The binder covers a helical face of a DNA-binding protein from Actinomycetes, together with an adjoining stretch near the N-terminus of the chain shown. It is a nanobody of 125 residues, numbered sequentially rather than by an antibody scheme. All structures and binding effects, however plausible, are computed rather than measured.

Target sequence: MPEQEVATEPVLYRVKDAMAVLRMSKTVIYELIRAGRLRTVKEGRTRFVPASAIAEYVALLEREAGGRK

Starting binder: QVQLQESGGGLVQPGGSLRLSCAASGLTYSINFMGWFRQAPGKEREFVAMIGIRRGSADYADSVKGRFTISRDNGKNTVYLQMDSLKPEDTAVYYCAALILRRGATGIRGLRLSWGQGTQVTVSS

Initially, binder F33 in CDR1 rests against target V11, Y13 and A51. Framework residues F37 and F47, CDR2 residue M50 and several aliphatic CDR3 side chains line the target helix that begins at A51. Each trial makes several swaps in the parent sequence, meaning the best binder so far, and is compared with it.

## Trial 1

The swaps are F33Y, R55G and T106F. Binder F33 contacts target V11, Y13 and A51, T106 grazes target R23, and R55 has no stable partner. Predicted affinity is higher, and all three swaps are carried forward.

Y33 hydrogen-bonds to target Y13 and the P10 backbone, while binder N32 and W115 gain hydrogen bonds to target E9 and E62, respectively. The added hydroxyl plausibly anchors the ring, although its contribution is not isolated.

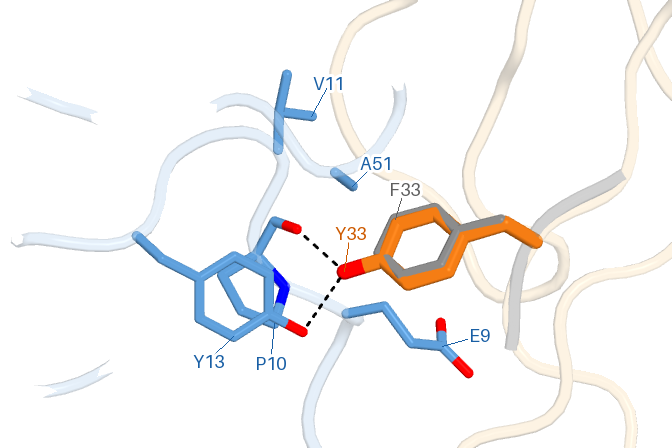
F33Y near target E9, P10 and Y13, with the old binder overlaid on the new pose (old side chain gray, new orange, target blue). The close-ups each come from a single predicted structure, whose polar contacts are dashed; the discussion ignores those that don't recur across predictions.

## Trial 2

N32L and Y33A replace binder residues hydrogen-bonded to target E9, P10 and Y13, while A105S and G107N alter two that brush target R23. The variant comes out far behind in the prediction. L32 lies against target Y13, but the other three make no lasting contact. Losing the tyrosine ring and the CDR1 hydrogen bonds is the likely cost.

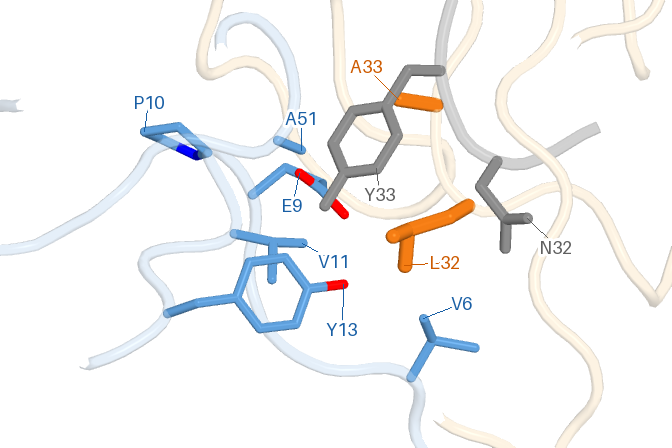
Y33A and N32L beside target E9, P10, Y13 and A51.

## Trial 3

Y33F removes the hydroxyl that bonds to target P10 and Y13. It comes with G56R and I108F, at positions lightly touching target V11 and target V21 and L22, respectively. Predicted affinity is lower. F33 contacts target V11 and A51 without either hydrogen bond, and F108 finds no stable partner, suggesting that a ring alone does only part of the tyrosine's job.

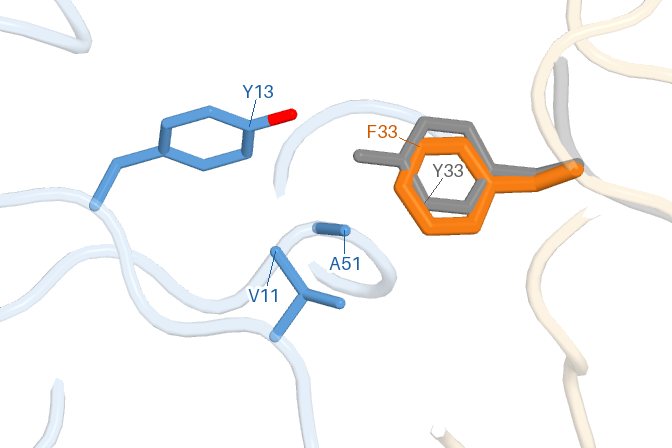
Y33F with target V11, Y13 and A51, the old binder overlaid on the new pose.

## Trial 4

Y33R replaces the ring seated against target E9, P10 and A51, and A105Y enlarges a residue at the fringe of target R23. The pair is expected to hurt greatly. No reliable pose emerges, so new contacts cannot be assigned. A flexible, charged arginine may be a poor substitute for the flat ring.

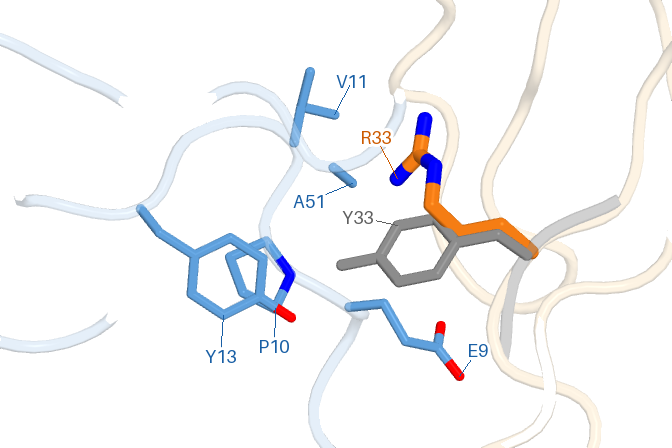
Y33R superimposed on the parent pose near target P10, Y13 and A51.

## Trial 5

This trial combines N32L, Y33A and R54S. Binder N32 hydrogen-bonds to target E9, R54 forms a salt bridge with the same glutamate, and Y33 links target P10 and Y13. Predicted affinity is much lower. L32 still meets target E9, but A33 scarcely reaches target A51 and S54 only skims target A7 and T8. The polar hold on this target loop appears largely lost.

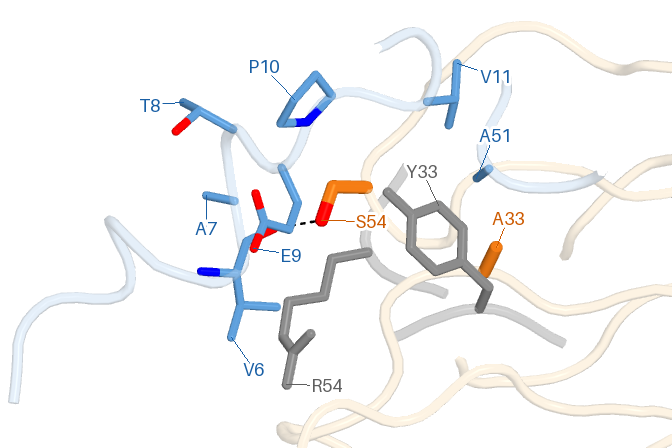
Y33A and R54S with target residues V6 to V11 and A51.

## Trial 6

Y29F, Y33A, I53S and G55D are made together. Binder Y29 has no regular contact, Y33 bonds to target P10 and Y13, and I53 and G55 graze target E9. In the prediction, the variant falls far behind.

The pose shifts, A33 only brushes target A51, and binder N32 trades its hydrogen bond with target E9 for one with target Y13. Y33A recurs in several large losses, which implicates it without isolating it.

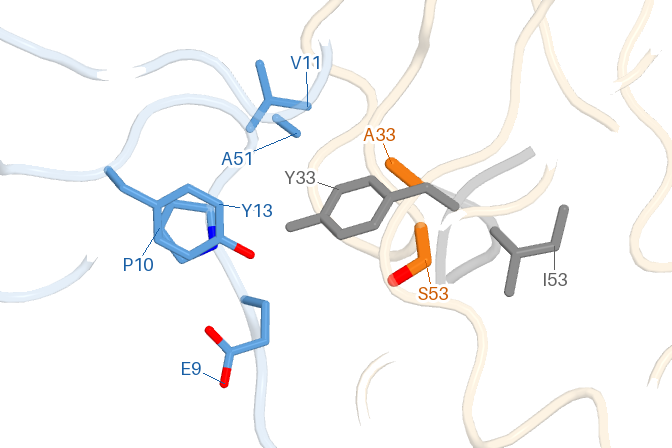
Y33A and I53S near target E9, P10 and Y13.

## Trial 7

M50F changes a residue lying on target S52 and A55, and R54L removes the salt bridge to target E9. S57F and G107Q enlarge residues bordering target V11 and target V21 and R23, respectively. The set is expected to hurt.

F50 keeps the same partners, L54 meets target A7 and T8, F57 covers target V11, and Q107 makes no steady contact. The added nonpolar contact may not repay the lost charge pair.

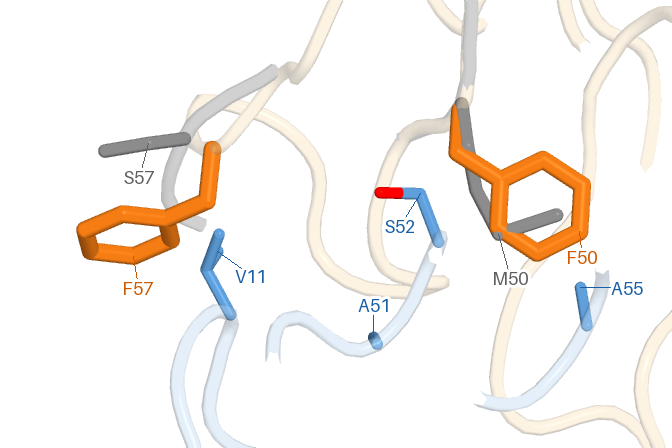
M50F and S57F with target V11, A51, S52 and A55.

## Trial 8

R54N, L99F and G107A alter, in order, the salt bridge to target E9, a contact with target A55 and a glancing approach to target V21 and R23. Predicted affinity is lower. Yet N54 hydrogen-bonds to target E9, F99 spans target I54, A55 and V58, and A107 meets target R23. These contacts do not readily explain the loss.

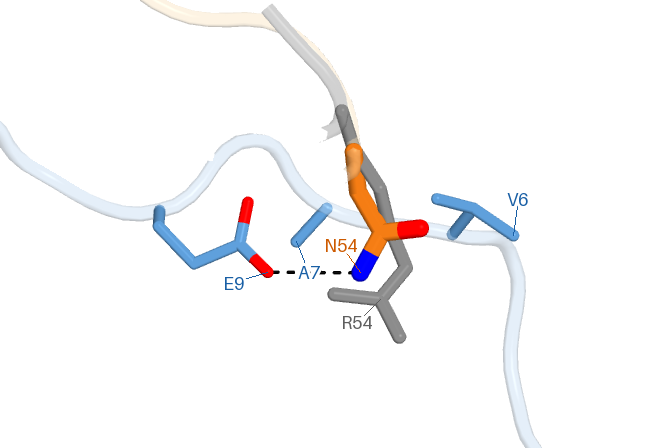
R54N beside target V6, A7 and E9.

## Trial 9

The swaps G52S and L101R fall at binder positions that only just reach target E9 and Y13, respectively. This variant comes out ahead in the prediction and becomes the parent sequence.

Binder S52 hydrogen-bonds to the backbone of target E9, whereas R101 merely brushes target V21. Binder I108 gains a backbone hydrogen bond with target L22, though some helix contacts lapse. The small hydroxyl plausibly helps pin the target loop beside binder Y33.

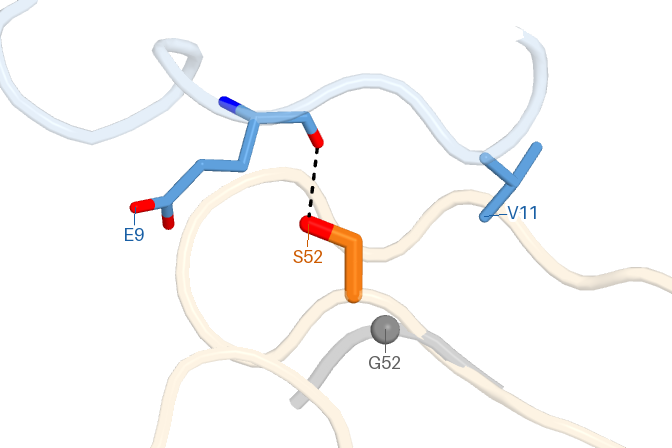
G52S with target E9 and V11.

## Trial 10

Y33E, S57E and L113Y replace the tyrosine bonded to target P10 and Y13, a serine against target V11, and a leucine on target A55, V58 and A59. Predicted affinity is far lower. The complex cannot be placed with confidence. Two new carboxylates near target E9 may be repelled, and tyrosine may fit the leucine's site poorly.

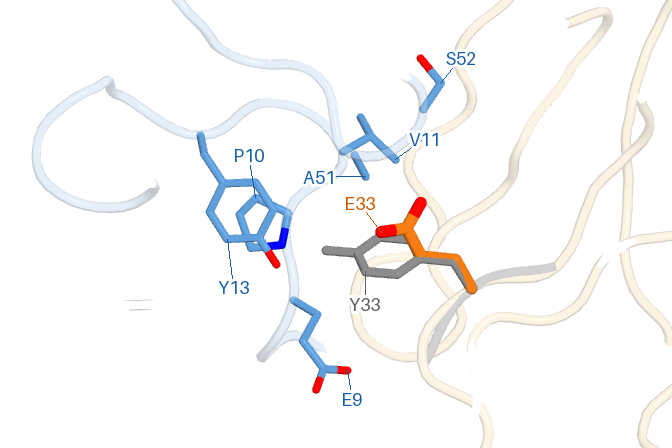
Y33E superimposed on the parent pose near target E9, P10 and Y13.

## Trial 11

Of the residues changed by S30R, I53A and S57G, only binder S57 has a steady partner, target V11. Predicted affinity is essentially unchanged, and the parent sequence stays. R30 forms a salt bridge with target E9, A53 grazes that residue, and G57 retains little contact with target V11. The changes may offset one another, or each may matter little.

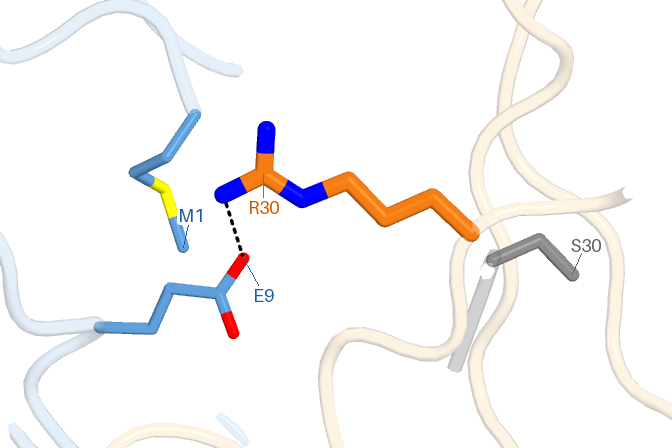
S30R with target M1 and E9.

## Trial 12

Here S52H, S57A, G107W and L113M are combined. Binder S52 bonds to the target E9 backbone, S57 meets target V11, G107 skims target V21 to R23, and L113 sits on target A55, V58 and A59. Together they are expected to hurt severely.

The binder shifts, H52 and W107 lack stable contacts, and Y33 no longer presses against target E9 and P10. M113 remains on the target helix, so crowding by histidine seems the likelier cause.

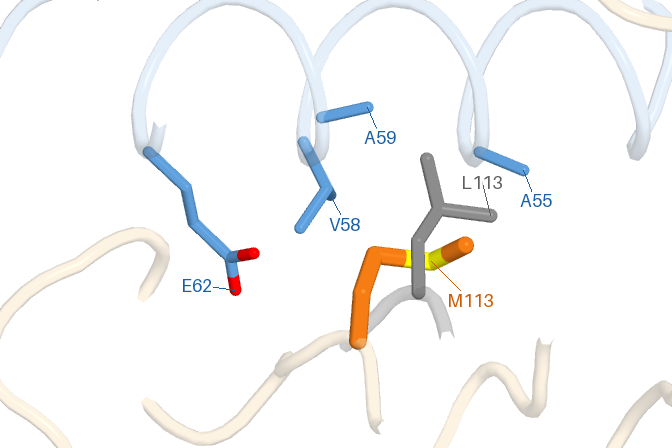
L113M against target A55, V58, A59 and E62.

## Trial 13

R54S, S57G and F106S shorten three side chains. Binder R54 now only skirts target V6 to E9, while S57 contacts target V11 and F106 target R23. The variant comes out about level in the prediction and is not kept. S54 hydrogen-bonds to the target E9 backbone and S106 to target R23, perhaps compensating for the reduced bulk.

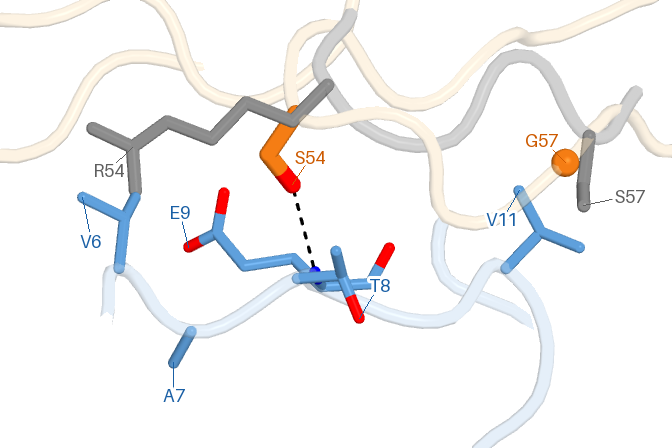
R54S and S57G near target V6 to E9 and V11.

## Trial 14

S52A removes the hydroxyl bonded to the target E9 backbone. Alongside it, I53A changes an unengaged residue, R54S one skirting target V6 to E9, and F106P one resting on target R23. Predicted affinity is lower.

A52 touches target E9 without the hydrogen bond, and P106 still meets target R23. Since I53A and R54S each appear in a neutral trial, suspicion falls on the missing hydroxyl or the proline.

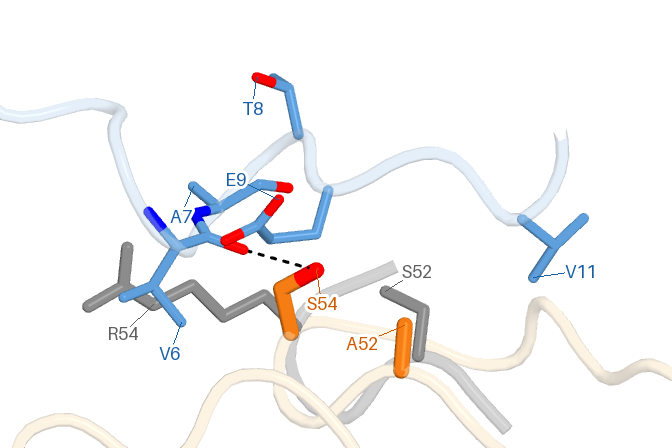
R54S and S52A near target V6 to E9 and V11.

## Trial 15

S52Q, R54G and L113Q affect the hydrogen bond to the target E9 backbone, loose contacts with target V6 to E9, and the cover over target A55, V58 and A59. The prediction puts this variant far behind. No dependable pose is found. Glutamine may be too long at binder position 52 and too polar at 113.

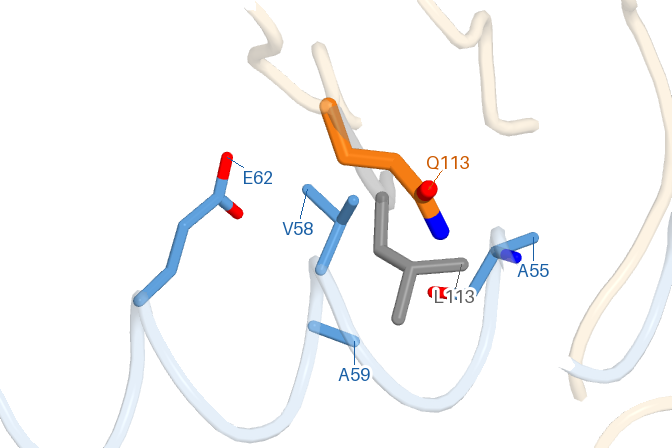
L113Q superimposed on the parent pose near target A55, V58 and A59.

## Trial 16

The swaps are S30R, G56S, S57G and A105V. Binder S57 lies against target V11, and the other three have no persistent contact. The combination is expected to help, and it becomes the parent sequence.

S56 brushes target E9 and V11, G57 grazes target V11, and R30 and V105 remain unengaged. Binder F37 gains contact with target A55 and R54 with target E9, while other contacts fade. The local contacts offer no clear explanation for the gain.

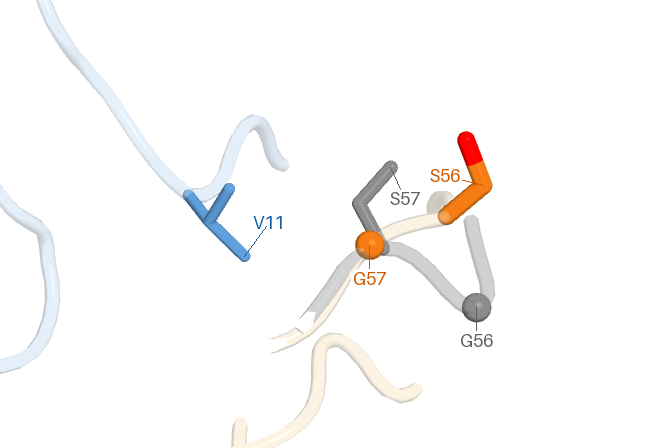
S57G and G56S beside target V11.

## Trial 17

S52T adds a methyl group to the serine bonded to target E9. G55Y, G57D and G107S replace glycines lightly touching target E9, V11 and V21 to R23, respectively. Predicted affinity is much lower.

T52 loses the hydrogen bond and, like D57, contacts target V11. Y55 has no stable partner, and S107 meets target R23 as binder F106 leaves it. Branching at binder position 52 or reduced loop flexibility could be responsible.

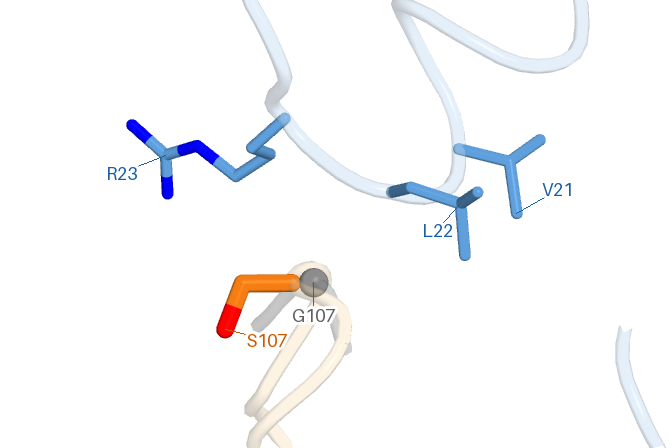
G107S with target V21, L22 and R23.

## Trial 18

I31L alters a residue without a regular partner, and R101T one that brushes target V21. The pair comes out behind in the prediction. L31 stays unengaged and T101 grazes target V6. Elsewhere, binder F37, E44 and L113 lose interactions with target A55, R63 and E62, respectively, suggesting an indirect effect on how the binder sits along the helix.

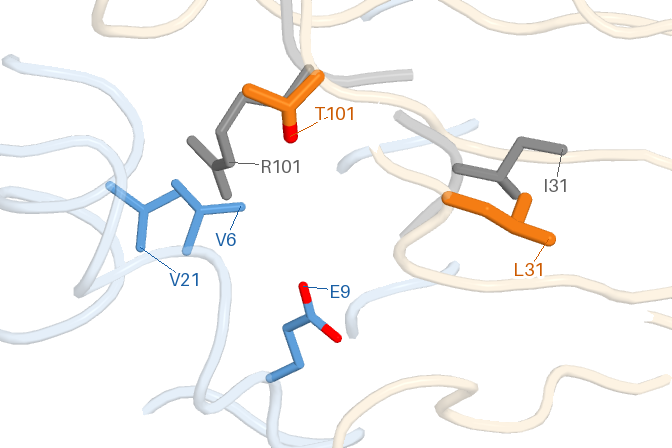
R101T and I31L with target V6, E9 and V21.

## Trial 19

S52L and L113R replace the serine bonded to target E9 and the leucine on target A55, V58 and A59. G55S and A58V change binder residues bordering target E9 and V11, respectively. These swaps are expected to hurt substantially. The pose is too uncertain to assign contacts. Leucine cannot supply the serine's hydrogen bond, and arginine would bring charge onto a nonpolar patch.

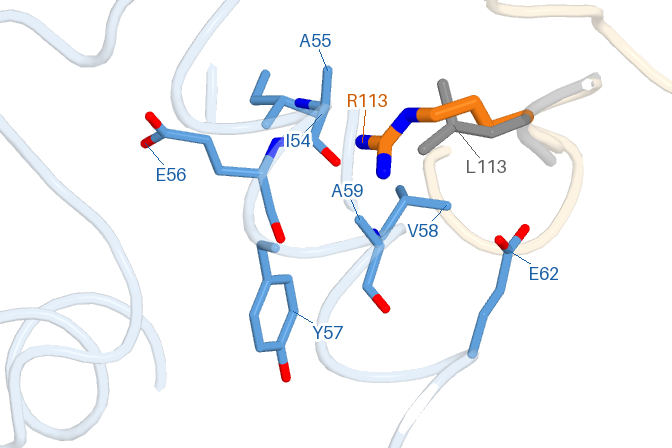
L113R superimposed on the parent pose near target A55, V58, A59 and E62.

## The resulting design and the target's preferences

The best design comes from trial 16, with predicted affinity far higher than at the start and a confidently modelled interface. It carries S30R, F33Y, G52S, R55G, G56S, S57G, L101R, A105V and T106F.

Final binder: QVQLQESGGGLVQPGGSLRLSCAASGLTYRINYMGWFRQAPGKEREFVAMISIRGSGADYADSVKGRFTISRDNGKNTVYLQMDSLKPEDTAVYYCAALIRRRGVFGIRGLRLSWGQGTQVTVSS

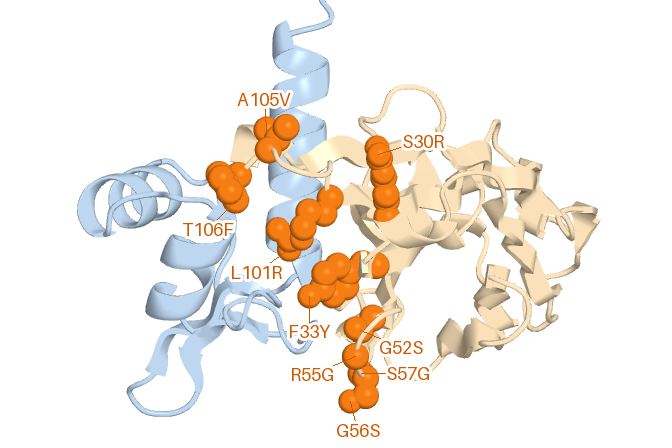
The final complex, with the target pale blue, the binder pale orange and side chains that differ from the start as orange spheres.

At the target's E9 to Y13 stretch, the predictions favor two well-placed hydroxyls. Tyrosine at binder position 33 combines ring packing with hydrogen bonds to target Y13 and the P10 backbone. Serine at binder position 52 reaches the target E9 backbone while taking little room.

Along the target helix, they favor nonpolar cover with polar edges. Binder F37, F47, M50, L111 and L113 spread over target S52, A55, E56, V58 and A59, while binder D59, W115 and E44 pair with target S52, E62 and R63, respectively. Binder I108 nestles among target L22, M24, Y57 and L61.

The predictions argue against replacing binder Y33, enlarging binder S52 or removing its hydroxyl, and placing polar, charged or aromatic residues at binder position 113. All of this is inferred from combined swaps, and the case for L113 is the least direct, because it always changes alongside position 33 or 52. Binder positions 30, 57 and 106 appear more tolerant, and extra bulk or contact alone does not ensure higher predicted affinity.